# Mutational analysis of a nanobody designed against a bacterial acylphosphatase

The target was an acylphosphatase from Alphaproteobacteria, possibly one domain of the full protein. The site combined loops bearing tryptophan and proline side chains with a neighbouring charged helix.

Target sequence: MKRVRAIIEGRVQGVWFRGWTVDEASKRGLDGWVRNRRDGSVEAVFAGDDGAVDEMLRACWQGPPAAQVSNVRAESVSEPVSAGFDQAPTA

Starting nanobody (VHH, 121 residues): QVQLQESGGGVVGPGGSLRLACAFSGRTSSIKYVAWFRQTPGEERDFVAAIRWRTGTPSYGDFVEGRFTITRDNAKNTVNLQMNFLKPEDTADYYCAAIAPTRSGLKIAYWGQGTQVTVSS

In silico complex, binder last:
């Protein structure tokens, strides 16, 4: 089990990234959230099985079809997350 | 193999409503999502709304602010976008897109030809 905060950079807003992330993370049984940041990046926390988190991070490098991801930065975190995977308000 | 036909565009005043439809013909078994995008001249296409084909679960772009509703009509094999409280900044070409899985993710497998929405005072 691990918990990771990811910052996804590139042309990643206005391209369905958050909706795509909710679907993909839920399919993998992950808990957490995804949100837009005002600096143009997408931020997510993924919590769950180590392999599923790694697969989700790899999927984020591709993103939804209209996205152009230039970077995915990830770090371990300890903040609590609720069960389920949902969108969070823009920060 | 799949064809998409948009309809419902037109000219409307501020605060008005339009209902866009995206009609599918051909085999839809490979379609995982349907989405609406919009484009103004000189701009990239912006995400408007998406719906998961099998479940009807919607998602929306931030600018929608509760004004649009995406739905699927299984009987008519269409996806509709109800647009309420339209603003001049909603003026754009609206495209529907069929999104299918690939080995590594998702792709837009098919685009419609677009339908123009013009909101003018």
């Amino acid at each position: 089990m691990k918990r990771v905060r990811a910052i996804i950079e590139g042309r990643v807003q206005g391209v369905w990234f958050r909706g795509w992330t909710v679907d993909e993370a839920s399919k993998r049984g992950l808990d957490g959230w995804v949100r837009n940041r005002r600096d143009g990046s997408v931020e997510a926390v993924f919590a769950g099985d180590d392999g599923a988190v790694d697969e989700m991070l790899r999927a984020c490098w591709q993103g939804p079809p209209a996205a152009q991801v230039s970077n995915v930065r990830a770090e371990s975190v300890s903040e609590p997350v609720s069960a389920g995977f949902d969108q969070a308000p823009t920060a | 193999q799949v064809q998409l036909q948009e309809s419902g565009g037109g000219v409307v005043g501020p605060g008005g409503s339009l209902r866009l439809a995206c009609a599918f013909s051909g085999r839809t078994s490979s379609i995982k999502y349907v989405a609406w995008f919009r484009q103004t001249p000189g701009e990239e296409r912006d995400f408007v709304a998406a719906i998961r084909w099998r479940t009807g679960t919607p998602s929306y772009g931030d600018f929608v602010e509760g004004r649009f509703t995406i739905t699927r009509d299984n009987a008519k094999n269409t996806v509709n976008l109800q647009m309420n409280f339209l603003k001049p900044e909603d003026t754009a070409d609206y495209y529907c897109a069929a999104i299918a899985p690939t080995r590594s993710g998702l792709k837009i497998a098919y685009w419609g030809q677009g339908t123009q929405v013009t909101v003018s005072s």

Numbering runs sequentially along each chain and follows no antibody scheme. However plausible, all structures and binding effects described here were predicted, not measured.

In the starting model, binder residues Y33, F47, A50, I99 and L106 surrounded target W16, while I99, L106 and I108 of CDR3 covered target P65. Binder K32, R52 and D62 formed salt bridges with target E24, D23 and R18, respectively. Each mutant was made from and compared with the baseline, the best design up to that point, and its mutations were discarded unless it became the new baseline.

## 1. Positions 33, 52 and 99

The mutations were Y to S at position 33, R to F at position 52 and I to L at position 99. Binder Y33 had contacted target W16 and hydrogen-bonded to target D23, R52 had paired with that aspartate, and I99 had touched target W16 and P65.

After these mutations, the binder was predicted to hold the target far more loosely than the baseline did. No reliable pose emerged. Removing both polar partners of target D23 may have contributed.

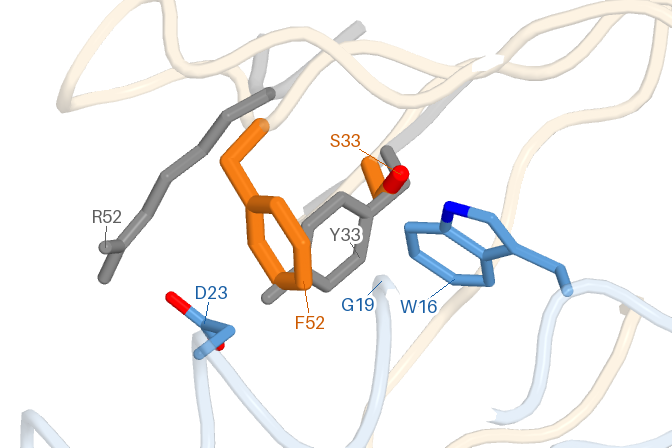
R to F at position 52 and Y to S at position 33, with old side chains gray, new ones orange, and target W16, G19 and D23 blue. The close-ups each come from a single predicted structure, whose polar contacts are dashed; the text goes by what most predictions agree on, which may be fewer bonds.

## 2. Positions 33, 50 and 107

This mutant combined Y to M at position 33, A to I at position 50 and K to L at position 107. Binder Y33 had contacted target W16 and D23, A50 had met target W16, and K107 had grazed target P65.

The sequence containing them bound with essentially unchanged predicted tightness. In a shifted pose, M33 and I50 lay against target W16 and L107 against target P65. The hydrogen bonds from binder positions 33 and 59 disappeared, while binder D46 gained a salt bridge to target R11. Gains and losses possibly cancelled.

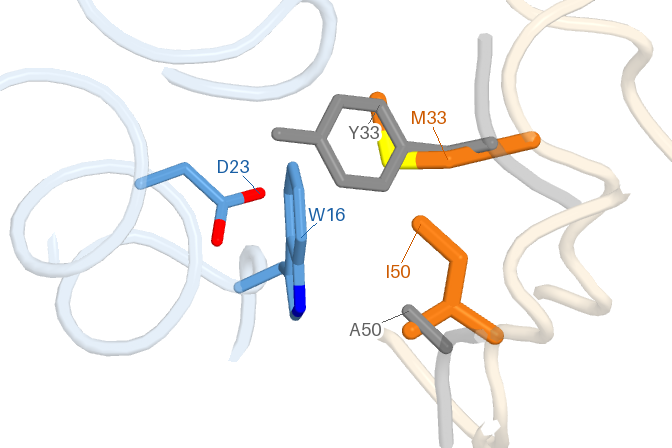
Y to M at position 33 and A to I at position 50, with target W16 and D23.

## 3. Position 104

The mutation S to Q at position 104 lengthened a CDR3 side chain that had only brushed target Q62.

With glutamine present, the binder's predicted hold stayed about the same. Q104 made equally marginal contact, suggesting that extra polar reach offered little here.

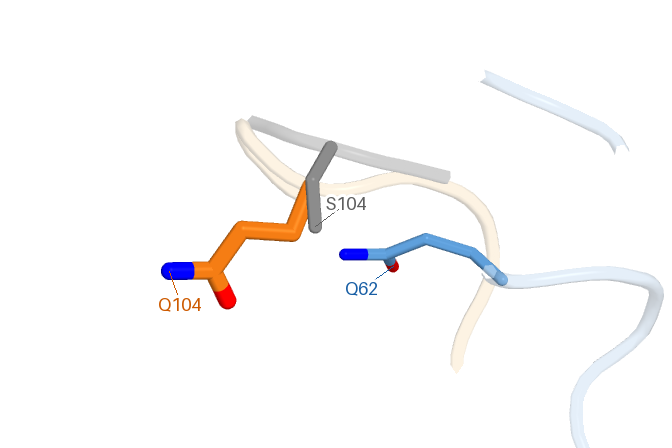
S to Q at position 104, with target Q62.

## 4. Positions 52, 99 and 106

The mutations were R to H at position 52, I to Y at position 99 and L to Y at position 106. Binder R52 had paired with target D23, and both aliphatic residues had rested against target W16 and P65.

After these changes, the modelled binder held on far more loosely than the baseline. Its pose was uncertain, but two bulky tyrosines may have fitted poorly against the target's rings.

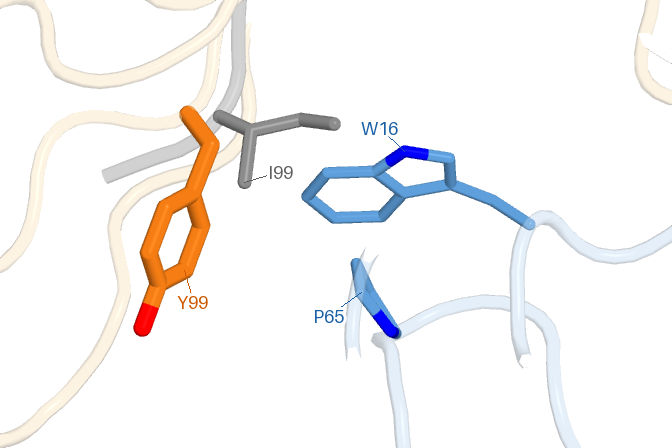
I to Y at position 99, overlaid on the baseline pose, with target W16 and P65.

## 5. Positions 33, 50 and 106

This mutant carried Y to A at position 33, A to S at position 50 and L to V at position 106. All three original residues, one from each CDR, had touched target W16.

The resulting sequence was predicted to bind much more loosely and could not be placed reliably. Smaller or more polar side chains probably left the tryptophan with less hydrophobic cover.

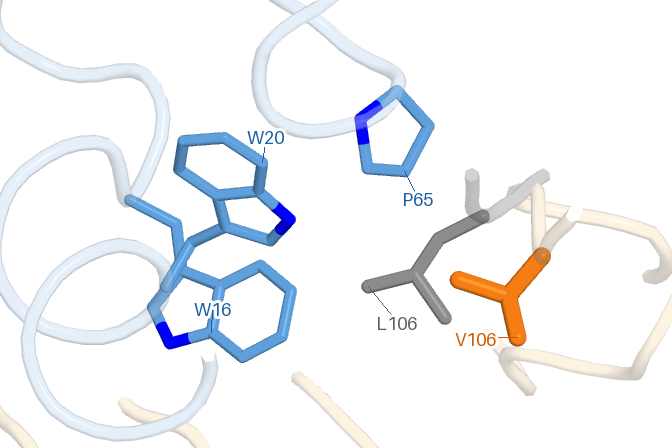
L to V at position 106, overlaid on the baseline pose, with target W16, W20 and P65.

## 6. Position 107

The mutation K to R at position 107 conserved the charge of a CDR3 residue that had lightly touched target P65.

Provided arginine was present, the predicted hold tightened, and this mutant became the baseline. R107 still only grazed the proline, so the contacts did not explain the gain.

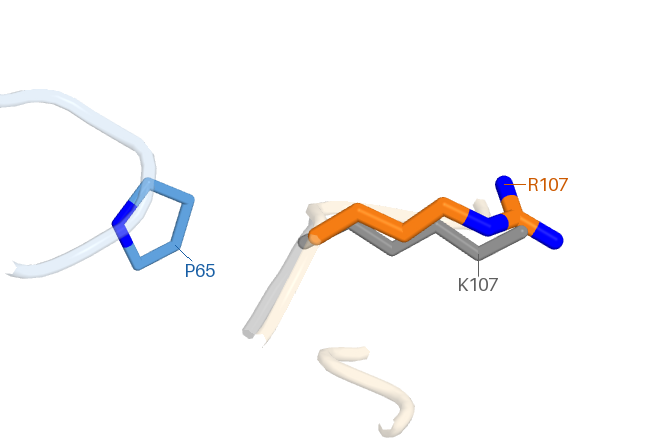
K to R at position 107, with target P65.

## 7. Position 106

The single mutation L to S at position 106 replaced a CDR3 leucine that had lain against target W16 and P65.

After this mutation, the binder was predicted to hold on far more loosely than the baseline, with no dependable pose. A short hydroxyl side chain presumably could not replace leucine's fit against these nonpolar rings.

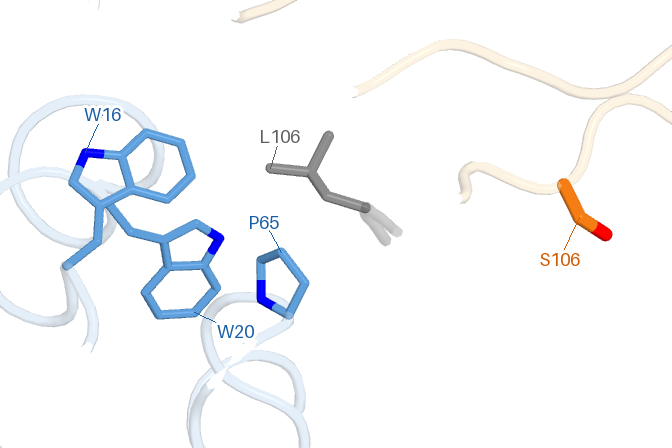
L to S at position 106, overlaid on the baseline pose, with target W16, W20 and P65.

## 8. Positions 32, 52 and 106

The mutations were K to L at position 32, R to N at position 52 and L to Y at position 106. In the baseline, binder K32 sat near the like-charged target K27, R52 paired with target D23, and L106 met target W16 and P65.

The sequence containing these mutations bound more loosely in the prediction. L32 made no lasting contact, and N52 scarcely reached target D23. Y106 contacted target W20, E24 and P65 and hydrogen-bonded to target E24 and K27, but no longer covered target W16. The new bonds apparently did not offset the losses.

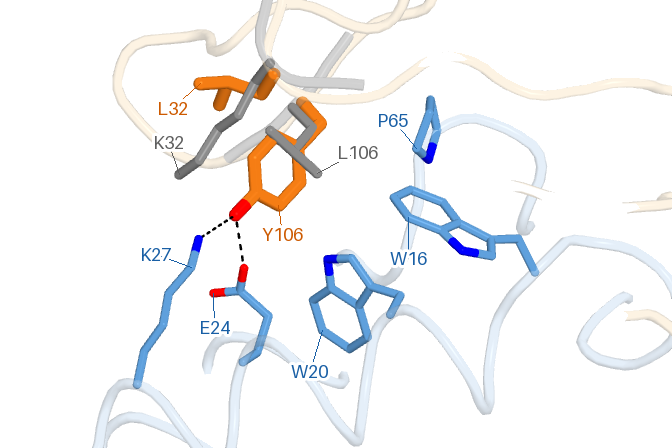
L to Y at position 106 and K to L at position 32, with target W16, W20, E24, K27 and P65.

## 9. Positions 33, 59 and 106

This mutant combined Y to V at position 33, S to G at position 59 and L to N at position 106. Binder Y33 and L106 had lain against target W16, and S59 of CDR2 had hydrogen-bonded to it.

With these mutations present, the computed hold loosened greatly, leaving the pose unresolved. Polar asparagine at position 106 may have behaved like serine, although its effect was not isolated.

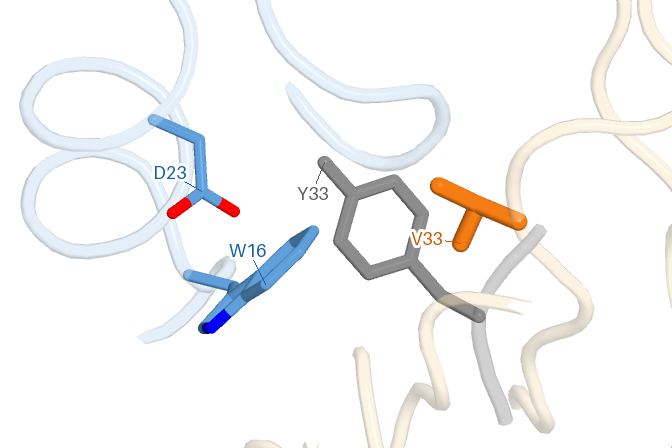
Y to V at position 33, with target W16 and D23.

## 10. Positions 33, 106 and 107

The mutations were Y to W at position 33, L to M at position 106 and R to L at position 107. Binder Y33 had engaged target W16 and D23, L106 had covered target W16 and P65, and R107 had skimmed that proline.

After these mutations, the modelled binder held on much more loosely than the baseline. W33 preserved the tyrosine's contacts, including the hydrogen bond, but the pose shifted. M106 lay against target Q62 instead, and binder I108 lost target P65. Disturbed CDR3 packing may have outweighed new contacts, such as binder F37 with target V15.

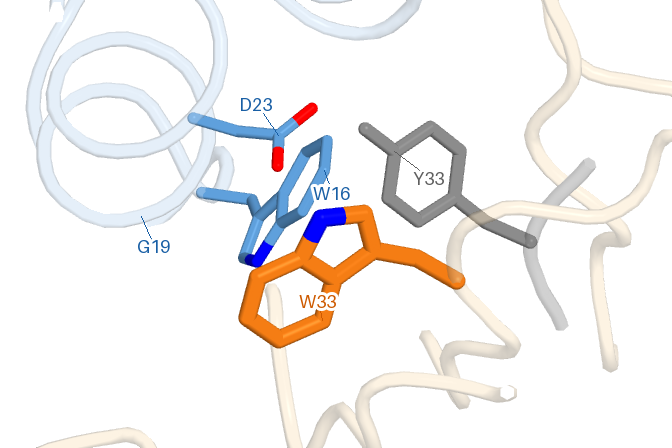
Y to W at position 33, with target W16, G19 and D23.

## 11. Positions 50, 99 and 104

This mutant carried A to K at position 50, I to L at position 99 and S to F at position 104. Binder A50 had touched target W16, I99 had met target W16 and P65, and S104 had brushed target Q62.

This sequence was predicted to bind far more loosely and gave no trustworthy pose. A long, charged lysine beside the target tryptophan was one plausible cause.

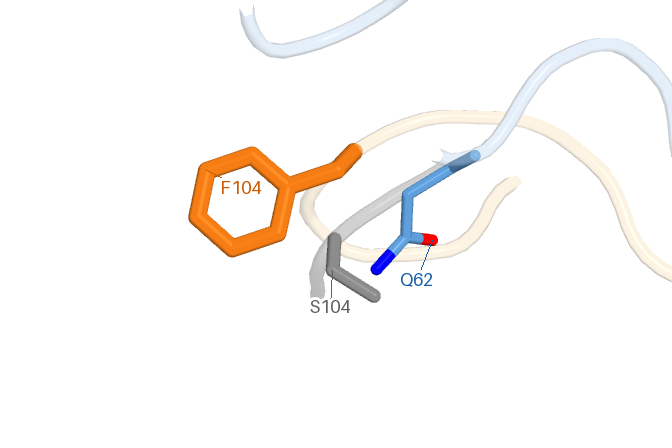
S to F at position 104, overlaid on the baseline pose, with target Q62.

## 12. Positions 33, 99, 106 and 108

The mutations were Y to R at position 33, I to T at position 99, L to P at position 106 and I to P at position 108. Together, the original residues had covered target W16, D23 and P65.

With all four present, the expected hold loosened sharply, and the binder's placement was unclear. The changes reduced hydrophobic surface, and the prolines may also have distorted the CDR3 backbone.

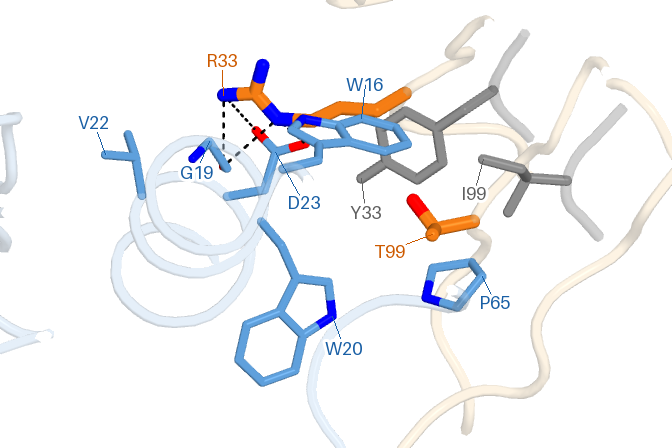
Y to R at position 33 and I to T at position 99, with target residues including W16, D23 and P65.

## 13. Positions 52, 53, 54 and 105

This mutant combined R to N at position 52, W to M at position 53 and R to E at position 54 in CDR2 with G to A at position 105 in CDR3. Only R52 had made a persistent contact, its salt bridge to target D23.

After these mutations, the binder was predicted to hold on more tightly than the baseline, which it replaced. N52 hydrogen-bonded to target D23, A105 grazed target Q62, and M53 and E54 made no stable contact. Binder K32 also no longer sat near target K27. Reduced repulsion may have helped, but no single mutation could be credited.

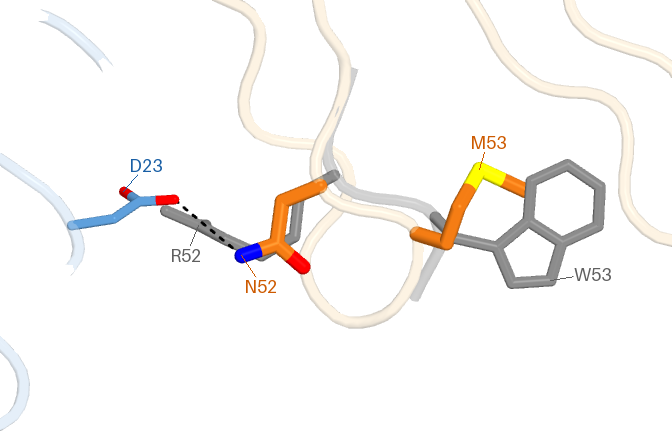
R to N at position 52 and W to M at position 53, with target D23.

## 14. Positions 32, 57 and 100

The mutations, one per CDR, were K to A at position 32, T to S at position 57 and A to V at position 100. None of these residues consistently touched the target in the baseline.

The sequence containing them was computed to bind more tightly and became the baseline. The new residues also lacked persistent contacts, leaving the gain unexplained.

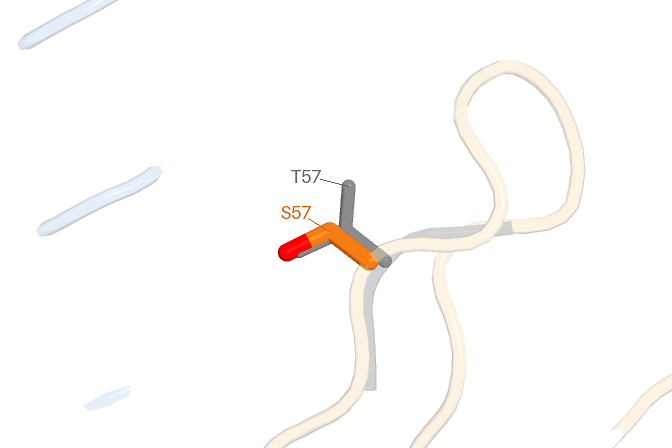
T to S at position 57, with no target residue close enough to draw.

## 15. Position 101

The mutation P to E at position 101 altered a CDR3 residue without a regular target partner.

Provided glutamate was present, the predicted hold loosened. E101 had no partner either, so contacts offered no explanation. Proline's rigid backbone may have supported the loop's shape.

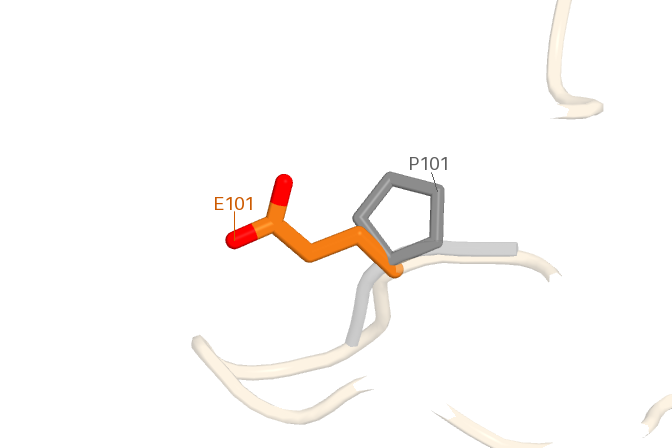
P to E at position 101, with no target residue near enough to show.

## 16. Position 103

The mutation R to G at position 103 removed a charged CDR3 side chain that had made no sustained target contact.

After this mutation, the modelled binder held on about as tightly as the baseline did. G103 likewise lacked contacts, suggesting that the arginine had contributed little.

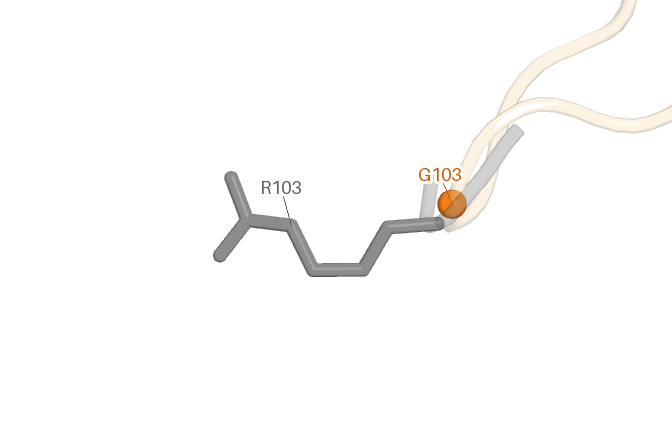
R to G at position 103, with no target residue within drawing range.

## 17. Positions 33, 59, 104 and 106

The mutations were Y to K at position 33, S to A at position 59, S to A at position 104 and L to F at position 106. Binder Y33, S59 and L106 had engaged target W16, and Y33 also target D23, whereas S104 no longer had a steady partner.

The sequence containing these mutations was predicted to bind far more loosely. No reliable pose was obtained, but altered packing and a missing hydrogen bond around target W16 were plausible causes.

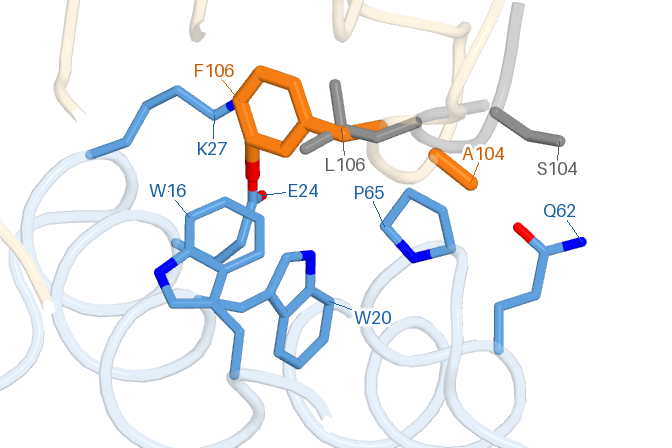
L to F at position 106 and S to A at position 104, with target residues including W16, Q62 and P65.

## Best design and preferences of the site

Mutant 14 was the best design, with much tighter predicted binding than the start and a confidently modelled interface. It carried the mutations of mutants 6, 13 and 14, giving binder A32, N52, M53, E54, S57, V100, A105 and R107.

Final sequence: QVQLQESGGGVVGPGGSLRLACAFSGRTSSIAYVAWFRQTPGEERDFVAAINMETGSPSYGDFVEGRFTITRDNAKNTVNLQMNFLKPEDTADYYCAAIVPTRSALRIAYWGQGTQVTVSS

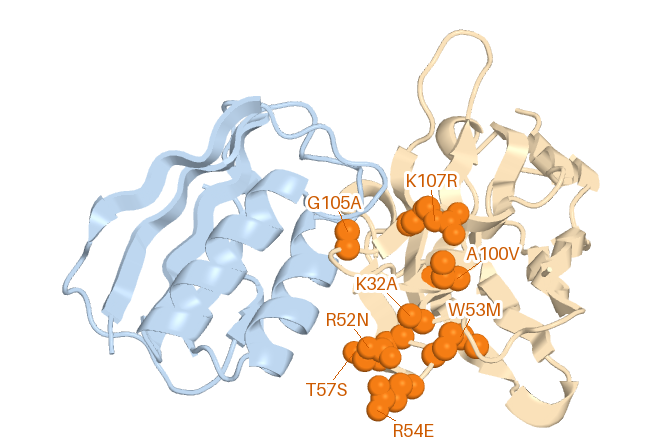
The final complex, with the target pale blue, the binder pale orange and side chains that differ from the start as orange spheres.

The predictions favored a hydrophobic enclosure for target W16, built from binder Y33, F47, A50, I99 and L106, with I99 and I108 covering target P65. Leucine at position 106 had the clearest support, since serine alone caused a large predicted loss and every mutant replacing the leucine fared worse. Polar partners accompanied this packing: binder S59 hydrogen-bonded to target W16, and Y33 and N52 to target D23, where a salt bridge was dispensable.

The framework contributed too, although it was never mutated. Binder F47 made a backbone hydrogen bond with target G14, F37 met target A66, and acidic E44 and D62 paired with target R11 and R18.

The predictions disfavored polar replacements at position 106, glutamate in place of binder P101, and most combined changes around target W16, although M33 and I50 were tolerated alongside L107. They favored keeping the hydrophobic core intact and varying the loop residues around it.